Fitting a nanobody to a DUF1905 domain

A surface that mixes aromatic rings with charged side chains sets a binder two tasks: it must cover nonpolar groups closely, and it must offer partners to the polar groups it takes out of water. The site considered here, on a DUF1905 domain-containing protein from Actinomycetota, poses both.

Target sequence: MSAAFTFTATVWLWNGDSAWHFISLPEDVADEIEAITHGHTRGFGSVPVEVRSADVTWKTSIFPDRKSGTYLLPLKKQVRQDLGGCEEDSRVTVTVRIREM

Starting nanobody: QVQLQESGGGLVMTGGSLRLSCAVSGRTSDIFIMAWFRQAPGKEREFVSGMLVAFGSTYSADSVKDRFTISRDKTKNTVYLQMNSLKPEDTAVYYCAAQSNIGDSLDVKDEEFDYWGQGTQVTVSS

Predicted starting complex, target first:
Amino acid sequence: MSAAFTFTATVWLWNGDSAWHFISLPEDVADEIEAITHGHTRGFGSVPVEVRSADVTWKTSIFPDRKSGTYLLPLKKQVRQDLGGCEEDSRVTVTVRIREM
Amino acid sequence: QVQLQESGGGLVMTGGSLRLSCAVSGRTSDIFIMAWFRQAPGKEREFVSGMLVAFGSTYSADSVKDRFTISRDKTKNTVYLQMNSLKPEDTAVYYCAAQSNIGDSLDVKDEEFDYWGQGTQVTVSS
């Protein structure tokens, strides 16, 4: 699969004081990913992706969140440092490409 | 740091049930995944069941997904593995493990886990 999606999202923390930083995918992007990946997801219903922002590229997975109806994309510490910081409430623009399933 | 202590192992007859417990202490706010692994004599340690702590989502190996259920009591900082319909092939040392970093993929491989308990023996007899 080679579909790619570009969007801007706001960084949030799971419980306000956690080390877990996330962005949420827009609903329309989440719907397209669900349609593409139905029946082919990995553990926890996740979808493996490659993410690019500016000149930084990394691999991760996005996780479905039934409460919000979209996917969550984690921003790990090394990635946040490479991007020059992605604190809570920062806006980040990413291109997400679905990886081999 | 995080400390993990398993309990609840023992001898059980084929078809029986057993519930394992993993007491979690220390710096638990950074834990991303809790999981159970097992190692039978002469075999590699293998993934059994796991949970994304933040979301409550669970994932189990195909060999156990209809029989084993992972759960968590947040107030007691304890993770459980409910094992039903046990088979002799389930005989192993069961380990509780924790992953505190988000890895590059969702492969639930033992090298991705930072913290390990000492293990508890489960023996399933005919």

All structures and outcomes are computed predictions about the interface, untested by experiment. Numbering is sequential along each chain, with no antibody scheme. Edited residues are always the binder's, and the partners they contact are the target's. Each design is built from, and compared with, the best so far, called the reference.

The first design, M51A+Y59H, alters CDR2, where Met51 grazes target Phe44 and Tyr59 rests on Gly43 and Phe44. Predicted binding is unchanged, so the starting nanobody remains the reference. Both replacements keep the old contacts, suggesting that a smaller ring can cover this target loop.

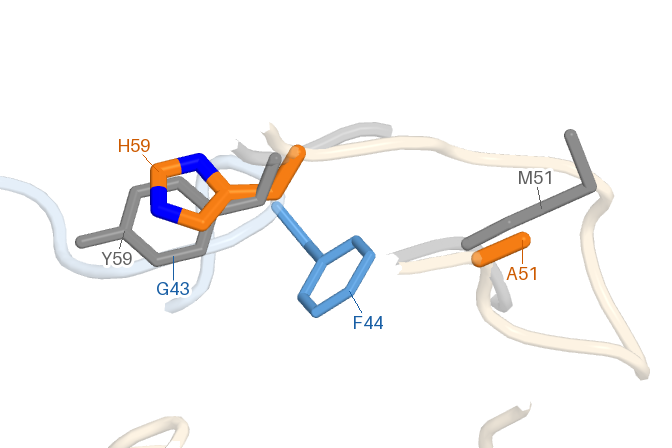
M51A+Y59H near Gly43 and Phe44, with old side chains gray, new ones orange and target residues blue. In every panel, a dashed line is a polar contact in that particular model; some don't hold up in repeat predictions, and the text doesn't count them.

In V53F+I102V+D104E, Val53 has no steady partner, while in CDR3 Ile102 meets target Pro74 and Asp104 pairs with Lys76 and hydrogen-bonds to Thr60 and Arg99. The design ranks about level and is set aside. Phe53 stays unengaged, Val102 adds Trp20 and a backbone hydrogen bond to Lys76, and Glu104 trades Thr60 and Lys76 for Lys59. Gains and losses may cancel.

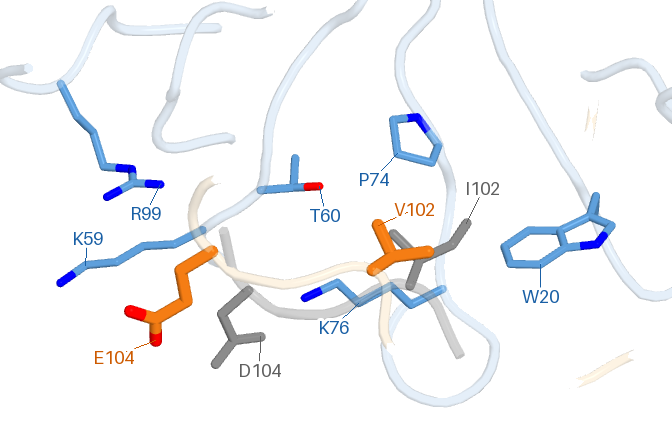
I102V+D104E with target Trp20, Lys59, Pro74 and Lys76.

F32Y+L52F changes CDR1's Phe32, which lies against target Trp20, Phe22 and Phe63, and Leu52, which touches Phe44 and Phe63. The pair is expected to reduce affinity and is dropped. No reliable pose emerges, so contacts cannot explain the loss.

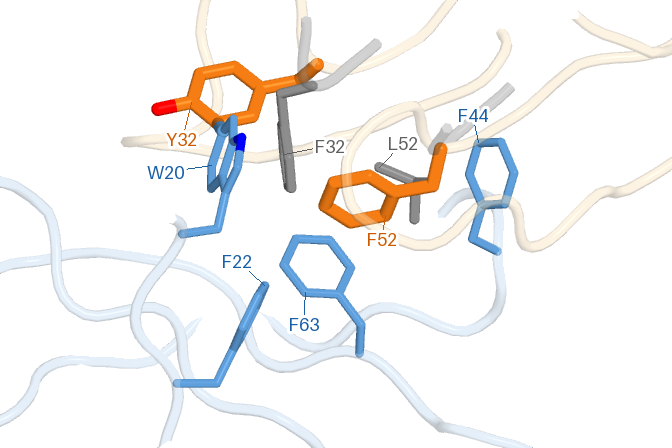
F32Y+L52F with target Trp20, Phe22, Phe44 and Phe63.

A54M+Y59E+D104S+S105L revisits Tyr59 and Asp104, along with Ala54, on target Trp14, and Ser105, which skims Ser61 and Arg99. Predicted binding holds steady, and the reference stands. Met54 reaches Trp20 and Phe22 and Glu59 bonds to the Phe44 backbone, perhaps offsetting the lost salt bridge. Ser104 and Leu105 make only faint contact.

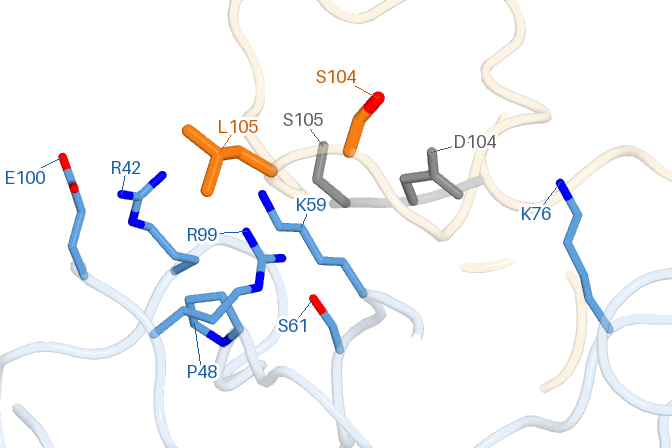
D104S+S105L with target Arg42, Pro48, Lys76 and Arg99.

I33V+F55P+D104L replaces Ile33, on target Phe44, Phe55, on Phe22, Phe63 and Leu72, and the salt-bridging Asp104. The ranking hardly moves, and nothing is kept. Val33 holds Phe44, but Pro55 and Leu104 largely disengage. New contacts elsewhere, including a salt bridge from binder Arg72 to target Asp17, may compensate.

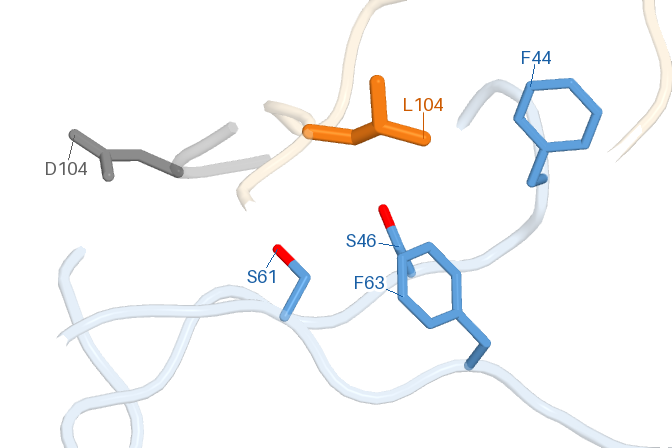
D104L, with the old binder laid onto the new pose, and target Phe44, Ser46, Ser61 and Phe63.

L52M+A54V+F55R+D104E edits three CDR2 residues facing the target's aromatic rings, plus the partner of target Lys76. It ranks higher and becomes the reference. Met52 retains Phe44 and Phe63, Val54 spans Trp14, Trp20 and Phe22, and Glu104 lies on Lys59. Arg55 meets Trp12 and Trp14 and pairs with Asp65, despite nearby Lys67. Fuller ring coverage and the new charge pair plausibly help, though no edit is isolated.

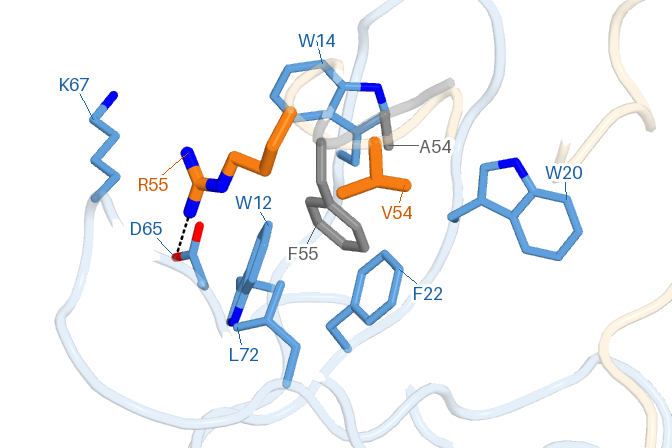
A54V+F55R with target Trp12, Trp14, Trp20, Phe22 and Asp65.

In T58E+E104I, Thr58 only brushes target Phe44, whereas Glu104 contacts Lys59 and Arg99. Predicted binding is reduced, and both edits are discarded. The new side chains scarcely engage, and binder Asp107 loses its salt bridge to target Arg42. Since leucine at 104 was tolerated earlier, this wider disturbance or the added charge at 58 may matter.

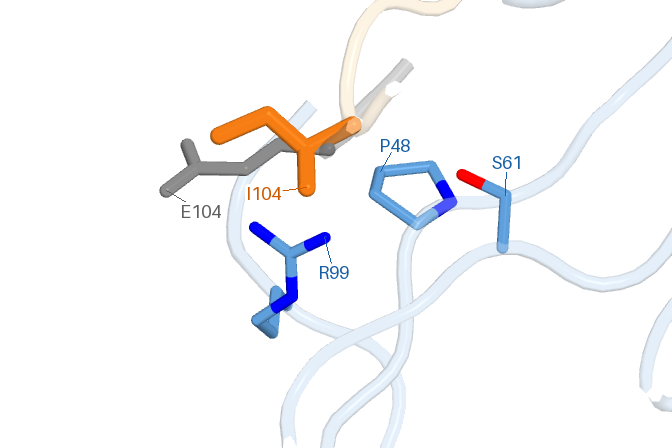
E104I, with the old binder laid onto the new pose, and target Pro48, Ser61 and Arg99.

S105V+V108L acts on CDR3, where Ser105 lightly touches target Arg42, Ser61 and Arg99, and Val108 sits on Phe44. The pair is expected to enhance affinity greatly and is carried forward. Val105 settles on Pro48, and Leu108 covers Gly43 as well as Phe44. In CDR1, the backbone of binder Ile31 gains hydrogen bonds to Ser18 and Trp20. The added nonpolar bulk probably seats the whole binder more snugly.

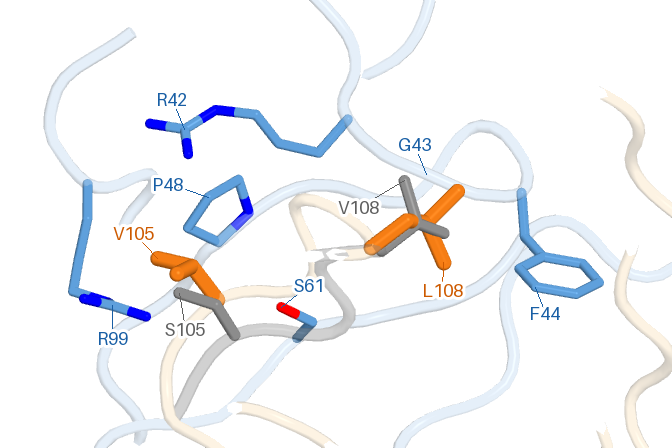
S105V+V108L with target Gly43, Phe44 and Pro48.

F32W+I33V+M52L+R55I changes three residues lying over target Trp20, Phe22, Phe44 and Phe63, and the arginine paired with Asp65. This design ranks lower and is left behind. The first three keep their partners, but Ile55 makes only glancing contact. Losing its salt bridge, along with the polar links of binder Ile31 and Arg72, may account for the decline.

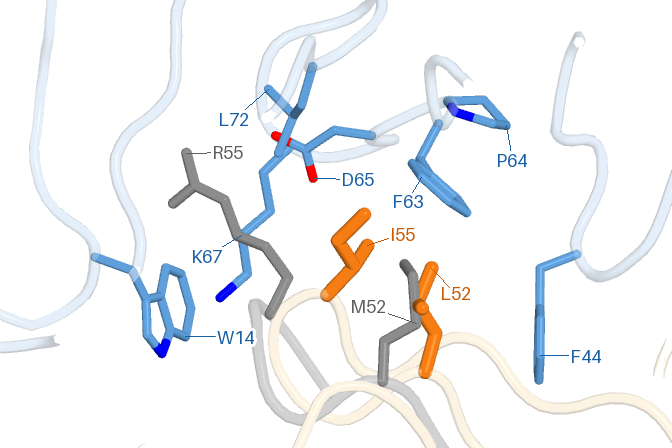
M52L+R55I with target Trp14, Phe44, Phe63 and Asp65.

S29N+I33A alters CDR1, where Ser29 has a backbone hydrogen bond to target Ser18 and Ile33 touches Phe44. Predicted binding is reduced, so the reference stays. Ala33 still reaches Phe44, but Asn29 and binder Ile31 both lack the bond to Ser18. CDR2 also sheds tryptophan contacts, suggesting that the two loops loosen together.

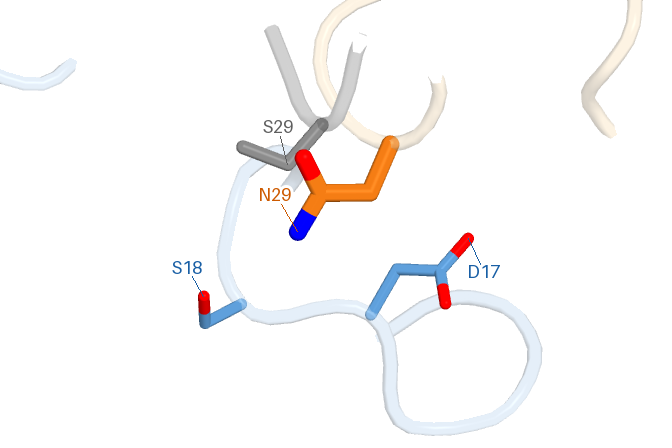
S29N with target Asp17 and Ser18.

V54T+S57F replaces Val54, nestled among target Trp14, Trp20 and Phe22, and Ser57, at the fringe of Phe44. It ranks far lower and is dropped. Thr54 hydrogen-bonds to Trp14 but leaves the other rings, while Phe57 takes over binder Arg55's packing against Asp65. A hydroxyl among rings and a ring beside a carboxylate both look poorly matched.

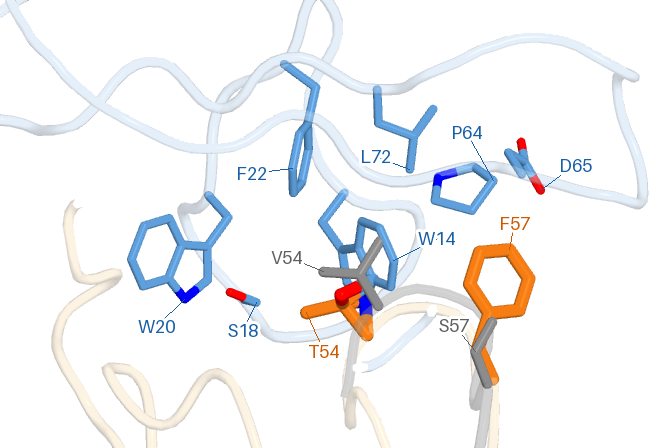
V54T+S57F with target Trp14, Trp20, Phe22 and Asp65.

R55I+I102V+L106M edits the partner of target Asp65, together with Ile102, on Trp20 and Pro74, and Leu106, on Phe44 and Phe63. Predicted binding is essentially unchanged, and the edits are not kept. Ile55 finds Leu72, Val102 adds Phe63, and Met106 preserves a backbone bond to Gly43. The Asp65 salt bridge thus appears replaceable when other contacts form.

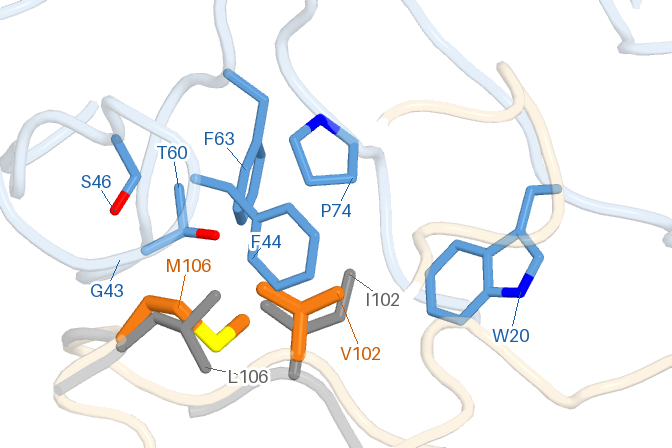
I102V+L106M with target Trp20, Gly43, Phe63 and Pro74.

S29F+Y59F+I102M+V105M changes residues whose target partners include Ser18, Phe44, Pro74 and Pro48, respectively. The combination is expected to reduce affinity and is set aside. Phe59 and Met102 retain the old contacts, but Phe29 loses the Ser18 bond and Met105 leaves Pro48 for Arg42, making these two the likelier causes.

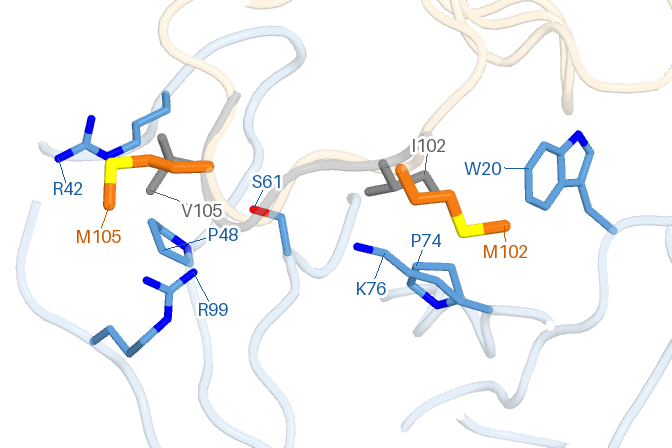
I102M+V105M with target Trp20, Arg42, Pro48 and Pro74.

V54T+D107R alters the valine among the target's rings and the aspartate paired with target Arg42. Predicted binding is sharply reduced, and neither edit survives. Thr54 keeps all three rings this time, but Arg107 has no stable partner and binder Ile31 loses its hydrogen bonds. Repulsion from Arg42 is plausible, although threonine's presence in two large losses makes it suspect too.

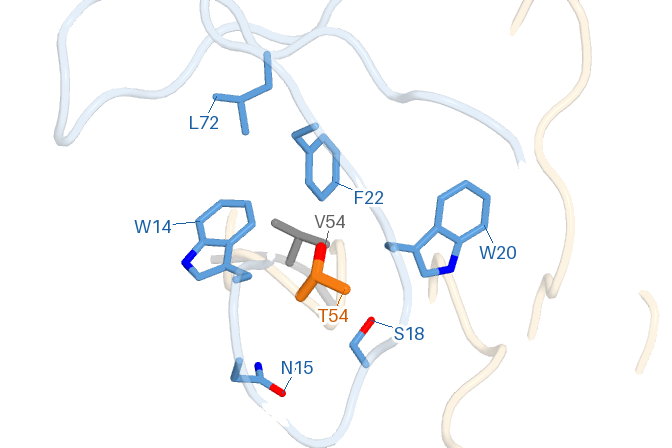
V54T with target Trp14, Trp20 and Phe22.

In T28N+Y59G+E104R+V105A, Thr28 skims target Asp17 and Ser18, Tyr59 covers Gly43 and Phe44, Glu104 meets Lys59, Ser61 and Arg99, and Val105 touches Pro48. The design ranks much lower and is discarded. All four positions lose most or all contact. Truncation probably uncovers nonpolar surface, while Arg104 brings positive charge to an already basic patch.

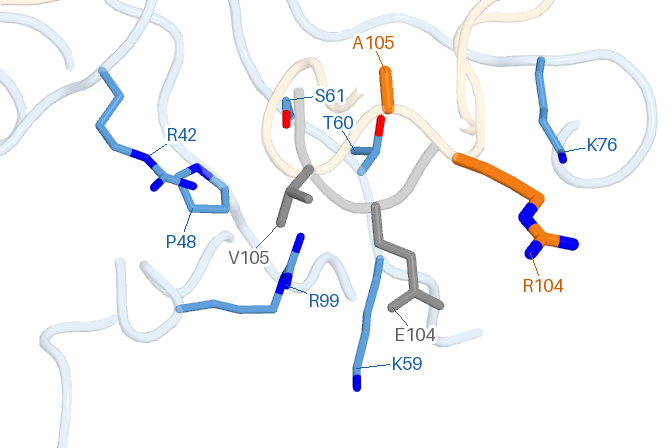
E104R+V105A with target Pro48, Lys59, Lys76 and Arg99.

S100T+G103P+L106M changes Ser100, just touching target Trp20, Gly103, grazing Thr60 and Ser61, and Leu106, bonded to Gly43 and lying on Phe44 and Phe63. Predicted binding is improved, giving a new reference. Contacts change little, apart from binder Val105 adding Arg42, and do not readily explain the gain. Proline may stiffen CDR3 in a suitable shape.

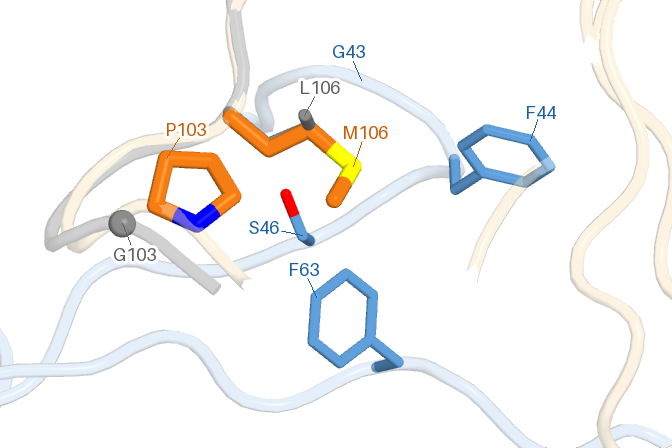
G103P+L106M with target Gly43, Phe44 and Phe63.

D30N+V54F+Y59R+T100D replaces Asp30 and Thr100, both at the edge of target Trp20, Val54 among the rings, and Tyr59 on Gly43 and Phe44. It ranks lower and is not adopted. Phe54 exchanges Trp20 for Leu72, Arg59 loses Gly43, and Asn30 and Asp100 make little or no contact. Binder Phe32 and Arg55 also lose ring contacts, hinting that phenylalanine crowds them.

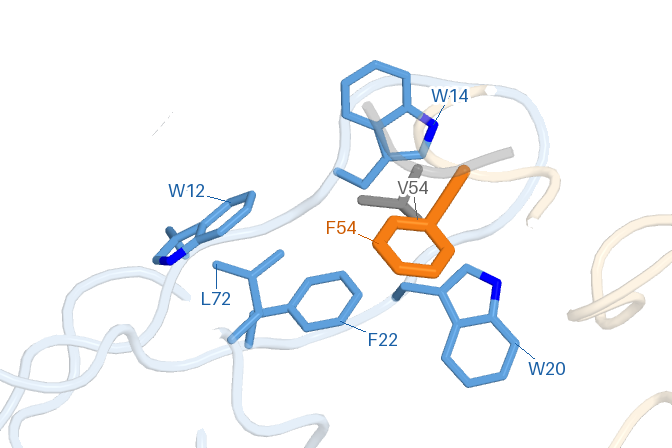
V54F with target Trp14, Trp20, Phe22 and Leu72.

The best design overall carries L52M+A54V+F55R+S100T+G103P+D104E+S105V+L106M+V108L. It ranks far higher than the start, and its interface is predicted with confidence.

Final sequence: QVQLQESGGGLVMTGGSLRLSCAVSGRTSDIFIMAWFRQAPGKEREFVSGMMVVRGSTYSADSVKDRFTISRDKTKNTVYLQMNSLKPEDTAVYYCAAQTNIPEVMDLKDEEFDYWGQGTQVTVSS

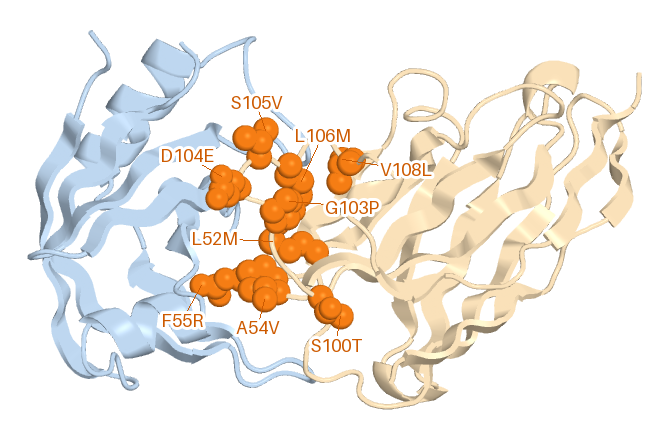
The final complex, with the target pale blue, the binder pale orange and side chains that differ from the start as orange spheres.

The predictions favor a binder that covers the target's rings with closely fitted nonpolar side chains. Binder Phe32, Val54 and Ile102 share the patch formed by Trp14, Trp20, Phe22 and Phe63. Binder Ile33, Met52, Tyr59, Met106 and Leu108 surround target Phe44, and a compact valine at 105 reaches Pro48.

Around this core, they favor complementary charges, with binder Asp107 at Arg42, Glu104 near Lys59 and Arg55 at Asp65, although the latter two positions sometimes tolerate neutral residues. They also favor a CDR1 backbone bonded to target Ser18 and Trp20, and possibly proline at 103. With the caution that edits came in groups, the changes to avoid are positive charge at binder positions 104 and 107, threonine or a bulky ring at 54, larger rings at 32, larger residues at 29, and trimming 33, 59 or 105 to alanine or glycine.